The target was the protein component of ribonuclease P from Clostridia, part of the enzyme that trims the 5′ ends of precursor tRNAs. The site was a stretch of β-sheet and its neighboring helices and loops, where aromatic and aliphatic side chains lay among lysines and arginines. Nothing here rests on a binding experiment: the structures and the outcomes were all computed.

Target sequence: MQLLPRRFRLKKKGDFKKTYYQGKSLANSYLVLYSFKRPENKESRLGFSVSKKVGKAVERNKIKRRLREAAKLHLHELKVPFDIIFIARPKIKGISFSDVEKNMVALLQRAHLLKKDE

Starting binder, a 63-residue minibinder with three helices: EKKFEDYPESVQKMALGPAKILYDRHGKNARKWEEVLDFFIETADTEEEKEAYELALQILRNQ

Helix 2 of the binder made most of the contacts, setting V36, F39 and F40 against a patch formed by target F16, Y20, Y21 and Y34. Helix 1 lay against target Y21 and Y34, and acidic binder residues paired with target K13, K53 and R89. Each candidate was made from the best design so far, the working design, and compared with it. Mutations always refer to the binder.

The first candidate was R25→K in helix 1. The arginine had rested on target Y21 and hydrogen-bonded to the backbone of target Y20, Y21 and G23. This candidate ranked higher and became the working design. The lysine kept the Y21 contact and only the G23 hydrogen bond. Its smaller charged group may have suited that backbone edge, but the contacts alone did not explain the gain.

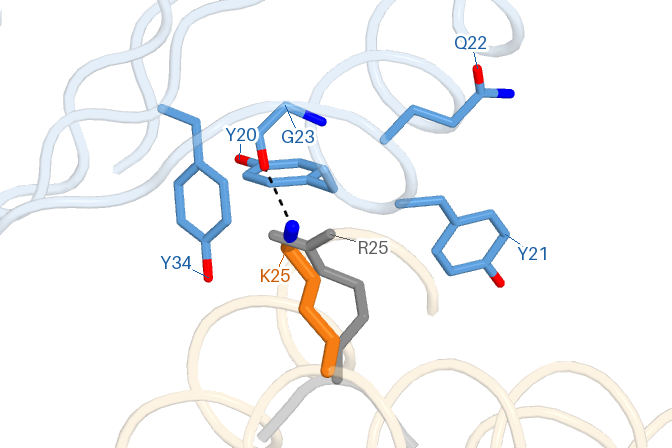
R25→K near target Y20, Y21 and G23, with the old side chain in gray, the new one in orange and target residues in blue. Only one of the repeated predictions is pictured each time, with dashes for its possible hydrogen bonds; the description keeps to bonds found in a majority of the models.

Next came P18→W in helix 1 with R31→D in helix 2. P18 had only grazed target Y21, while R31 had lain against the like-charged target R89. The pair was predicted to diminish binding sharply and was dropped. The binder could no longer be placed reliably, so there were no new contacts to read. A bulky tryptophan may have crowded Y21, but the two mutations could not be judged separately.

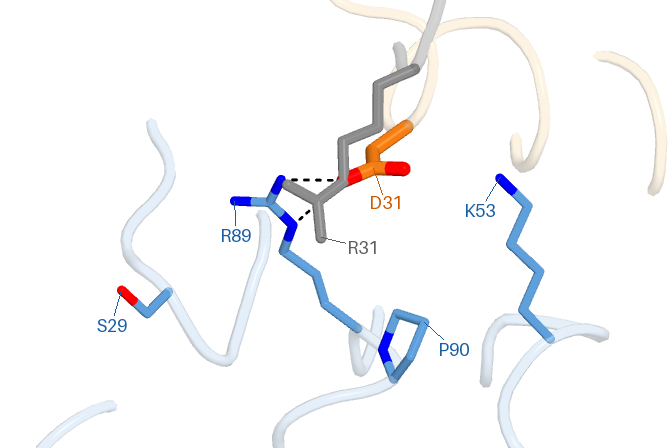
R31→D, shown with target K53, R89 and P90.

F40→I changed a helix 2 residue whose ring had sat against target K17, Y20 and Y21. It ranked far lower, and the phenylalanine stayed. Again no dependable bound structure emerged. Isoleucine is hydrophobic too, but it is shorter and β-branched, and probably could not replace a flat ring between the tyrosines.

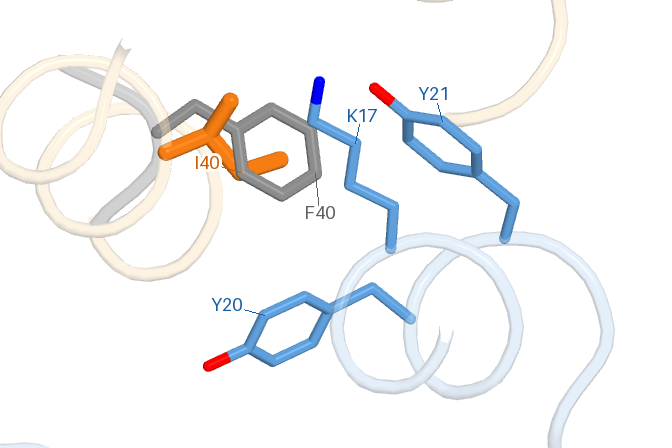
F40→I beside target K17, Y20 and Y21.

The fourth candidate combined K25→N, E42→W and A44→W. K25 had contacted target Y21 and the G23 backbone, whereas E42 in helix 2 and A44 in the following loop had just brushed target R60 and K13, respectively. The set was predicted to be strongly deleterious and was discarded. The binder's position became uncertain. Asparagine may have been too short to reach G23, or the tryptophans too large for the polar rim.

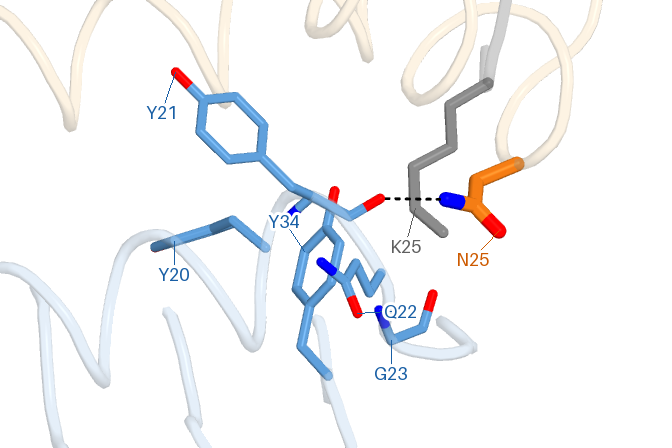
K25→N, shown with target Y20, Y21 and G23.

E35→M replaced a helix 2 glutamate that had leaned on target I87 and formed a salt bridge with target R89. This one ranked lower and was not kept. Methionine touched target V32, I87 and R89, but the extra nonpolar contact apparently did not repay the lost charge pairing.

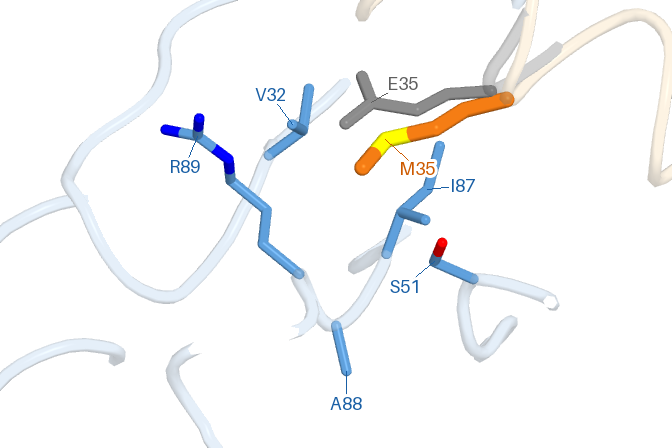
E35→M among target V32, I87 and R89.

R31→A, K32→A and E34→L were then tried together in helix 2. R31 had lain on target R89, K32 had hydrogen-bonded to target S25, and E34 had paired with target K53. Predicted binding was greatly diminished, so none was retained. The alanines made only glancing contacts, and the leucine made no lasting one. Binder H26 and E35 gained hydrogen bonds to target S25 and S51, respectively, but E35 lost its R89 salt bridge. Removing so many long, charged side chains probably left this end of the interface poorly anchored.

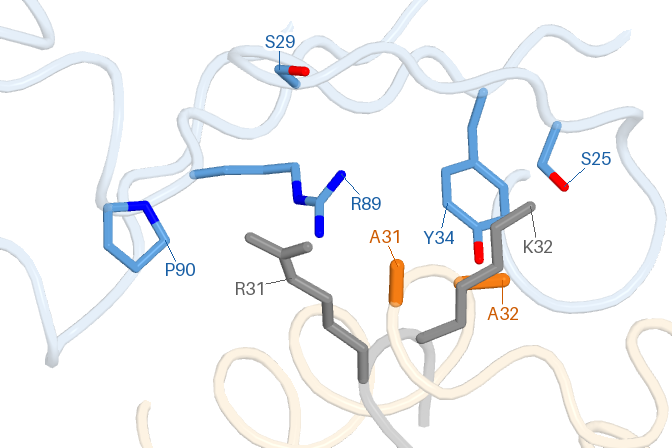
R31→A and K32→A, shown with target S25, Y34 and R89.

E34→A, on its own, changed the glutamate that paired with target K53. It was predicted to be neutral, and the working design remained as it was. The alanine had no steady partner, and binder E35 slipped off target I87. The K53 salt bridge therefore seemed dispensable, as exposed ion pairs often are, and its loss alone was unlikely to explain the previous result.

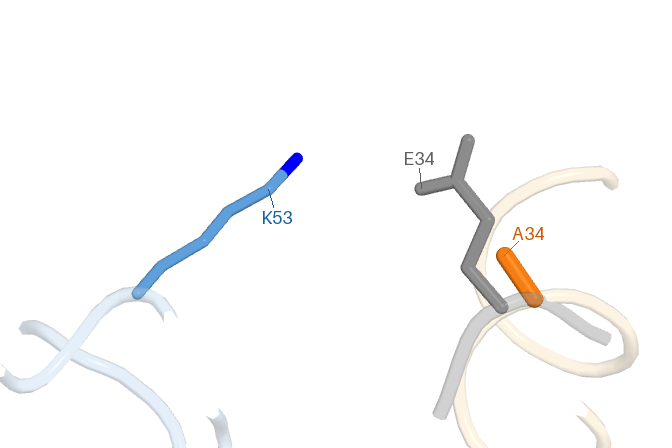
E34→A opposite target K53.

The eighth candidate carried M14→Q, D24→N and K32→R. M14 and D24, both in helix 1, had made no persistent target contact, and K32 had hydrogen-bonded to target S25. The combination was predicted to boost binding, and all three were carried forward. Q14 and N24 still had no stable partners. R32 kept the S25 bond and added contact with target V32, although it came close to the positive target R89. That added contact was a plausible cause, but indirect effects of the other two mutations could not be excluded.

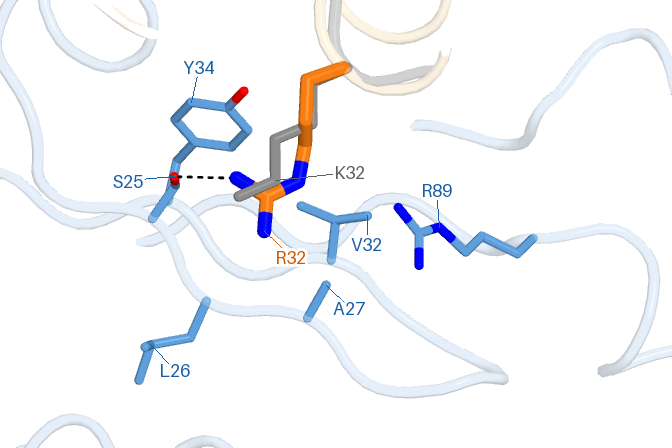
K32→R beside target S25, V32 and R89.

D38→Q altered a helix 2 aspartate that had nestled against target K52. The candidate ranked much lower and was set aside. Glutamine hardly reached the lysine. Although the aspartate had not formed a defined salt bridge, its short shape and negative charge probably suited this basic surface.

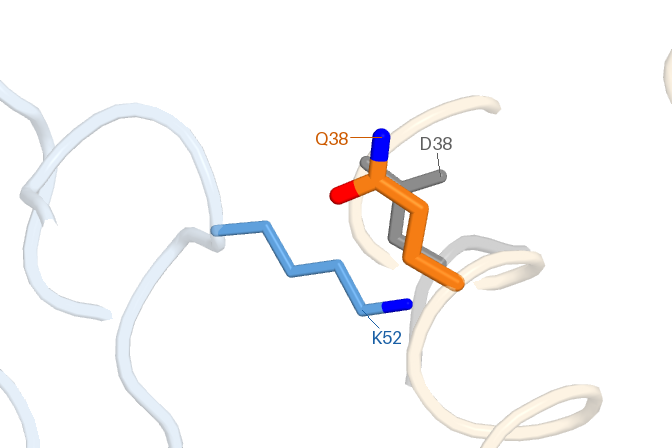
D38→Q next to target K52.

In F39→H, the outgoing helix 2 ring had contacted target F16, Y20 and S49. The mutation was predicted to be beneficial and entered the working design. Histidine preserved all those contacts and added a hydrogen bond to target Y20. The likely advantage was a ring that could both fill the space and satisfy a polar group beside it.

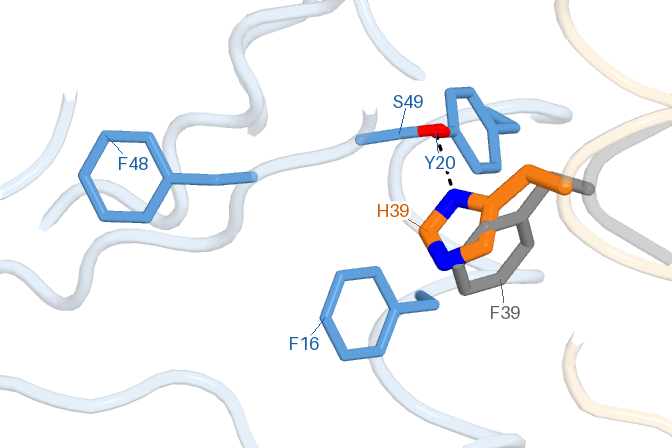
F39→H among target F16, Y20 and S49.

K25→L was paired with R31→Y. The lysine had touched target Y21 and bonded to the G23 backbone, and the arginine had lain along target R89. Together they ranked far lower, and both were dropped. Leucine kept the Y21 contact but could not make the hydrogen bond, while tyrosine settled against target V32 and R89. Binder R32 moved away from both of those residues, and binder E35 traded its R89 salt bridge for a hydrogen bond to target S51. Either the missing backbone bond or the rearrangement could have been responsible.

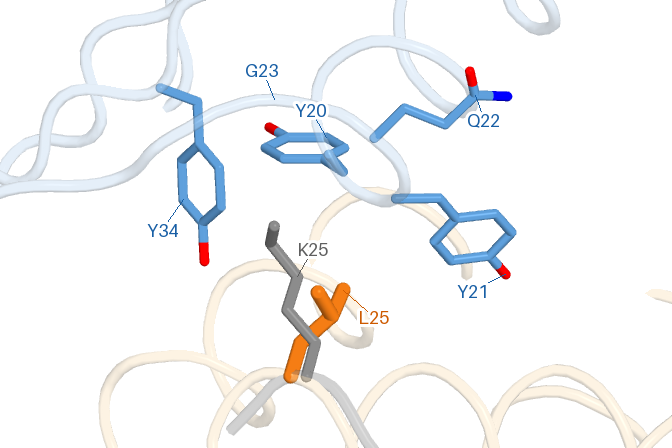
K25→L, shown with target Y20, Y21 and G23.

The twelfth candidate joined R31→E and E34→D. R31 had faced the positive charge of target R89, and E34 had paired with target K53. This candidate ranked higher, and both mutations were adopted. E31 formed a salt bridge with R89, taking over from binder E35, and D34 maintained the one with K53. Binder K25 gained contact with target Y34, while binder V36 lost it and R32 gave up its bond to target S25. Turning repulsion into attraction at position 31 was the likeliest reason, though it was not tested alone. The earlier R31→D result did not contradict this, since aspartate is shorter and had come with P18→W.

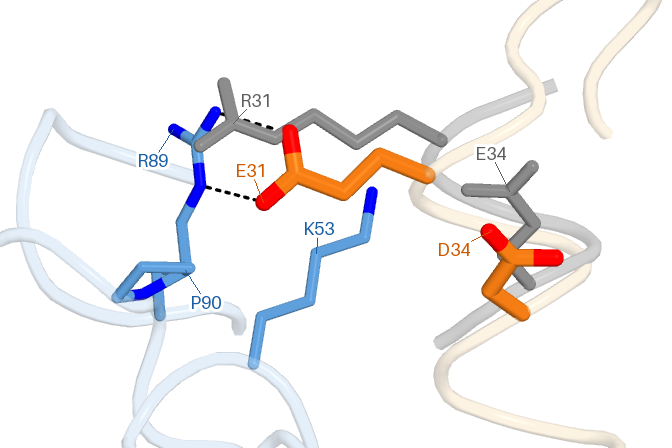
R31→E and E34→D facing target R89 and K53.

H39→I replaced the histidine that had touched target F16, Y20 and S49 and hydrogen-bonded to Y20. A large drop in binding was predicted, so histidine stayed. Isoleucine contacted target S49 and I87 but neither aromatic residue, and it displaced binder E35 from I87. Several contacts lost in the previous step returned, evidently without compensating. Position 39 appeared to need a flat ring that reached F16 and Y20.

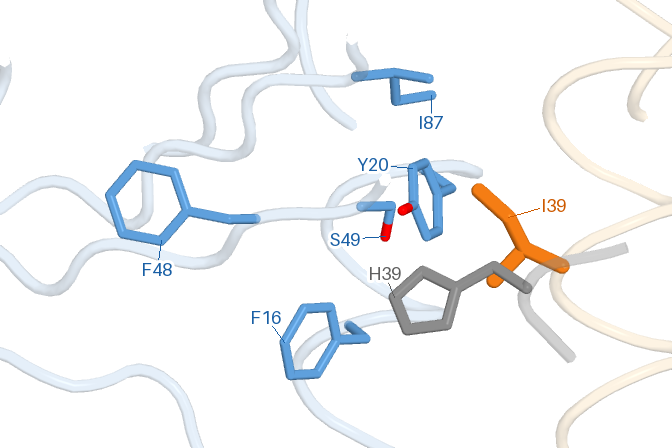
H39→I among target F16, Y20, S49 and I87.

R32→V came next, together with F40→W. R32 had rested on target V32 near R89, and F40 on target K17, Y20 and Y21. The pair was predicted to be highly deleterious and was not kept. The new valine made only faint contact. Tryptophan retained Y20 and Y21, left K17, and reached target Y34 with a hydrogen bond. Meanwhile binder L22 came off Y21, H26 lost its packing against Y34, and E31 ceded target R89 to E35. The larger ring may have pushed helix 1 aside, although the shortened residue 32 could also have contributed.

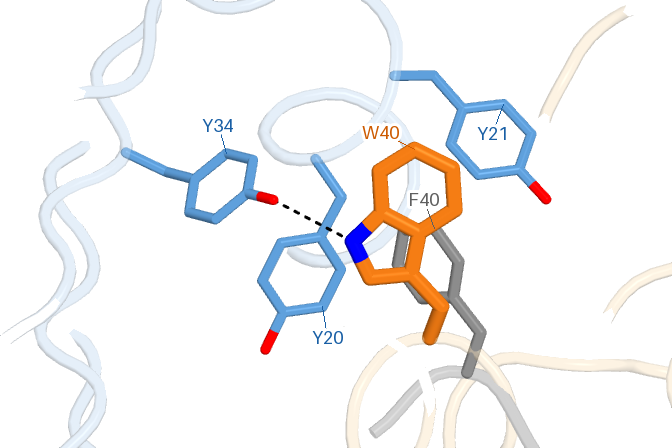
F40→W with target Y20, Y21 and Y34, with the old binder laid onto the new pose.

Another candidate combined E31→M, D34→N and Y53→H. The two acids had paired with target R89 and K53, respectively, and Y53 in helix 3 had by then only skimmed target K17 and Y21. It ranked lower, leaving the working design unchanged. Both salt bridges disappeared, and the new residues made at most weak contacts. Binder E35 picked up R89 again, but binder F40 shifted from target Y21 toward F16, and K25 and R32 lost some packing. Given the neutral E34→A result, the charge at 31 seemed a likelier loss than the one at 34, though Y53→H could have played a part.

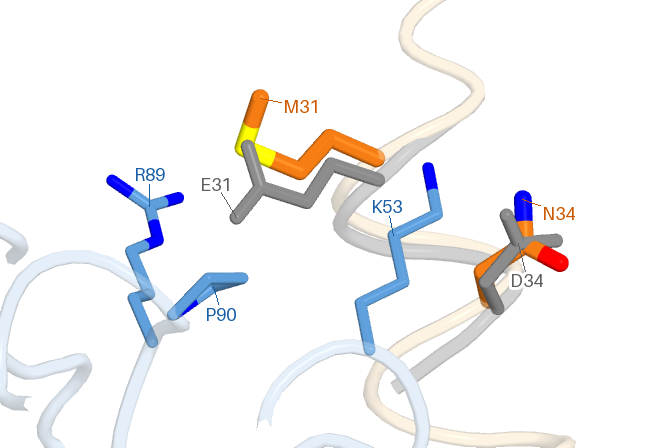
E31→M and D34→N opposite target R89 and K53.

R32→W changed only the arginine that had lain on target V32, close to R89. The mutation was predicted to diminish binding severely and was dropped. Tryptophan spread over target S25, L26, A27 and V32, and binder V36 regained target Y34. However, binder K25 lost Y34, D38 left target K52, and E42 lost a salt bridge it had formed with target R60. The rigid ring probably won its local contacts by shifting the rest of helix 2.

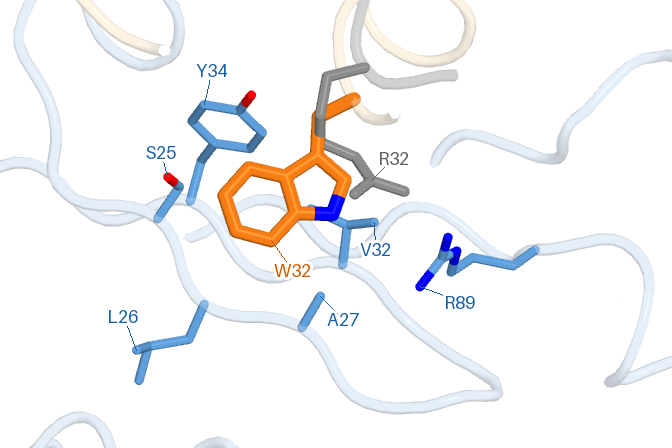
R32→W beside target S25, L26, A27 and V32.

The best design overall was thus the twelfth candidate, carrying M14→Q, D24→N, R25→K, R31→E, K32→R, E34→D and F39→H. It ranked far higher than the starting binder, and its interface was predicted with confidence.

Final sequence: EKKFEDYPESVQKQALGPAKILYNKHGKNAERWDEVLDHFIETADTEEEKEAYELALQILRNQ

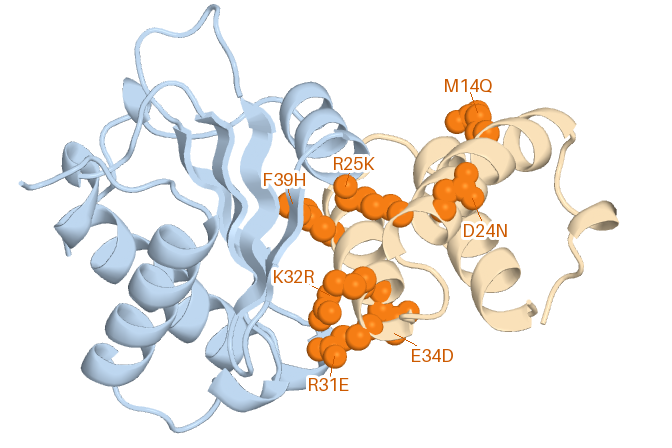
The whole final complex, with the target in pale blue, the binder in pale orange and side chains that differ from the start as orange spheres.

For this target, the predictions favored well-fitted rings at the center of the interface: histidine at binder position 39, against target F16 and Y20 with a hydrogen bond to Y20, and phenylalanine at 40, against target K17, Y20 and Y21. Binder I21, L22, H26 and V36 completed the cover over the target's tyrosines, though they were never varied. Long, flexible, basic side chains were preferred beside this core, with lysine at 25 reaching the target G23 backbone and arginine at 32 lying on target V32.

Around the rim, the predictions favored acids facing the target's positive charges, especially aspartate at 38 by K52 and a glutamate partner for R89, supplied first by position 35 and later by 31. The pairing of position 34 with target K53 looked optional, and the salt bridges from binder E42 to target R60 and from D45 and E49 to target K13 were never tested alone. The changes to avoid were isoleucine in place of either central ring, a neutral residue at 38, and larger or greasier side chains, such as tryptophan at 32 or methionine at 35, that gained local contact at the expense of existing interactions.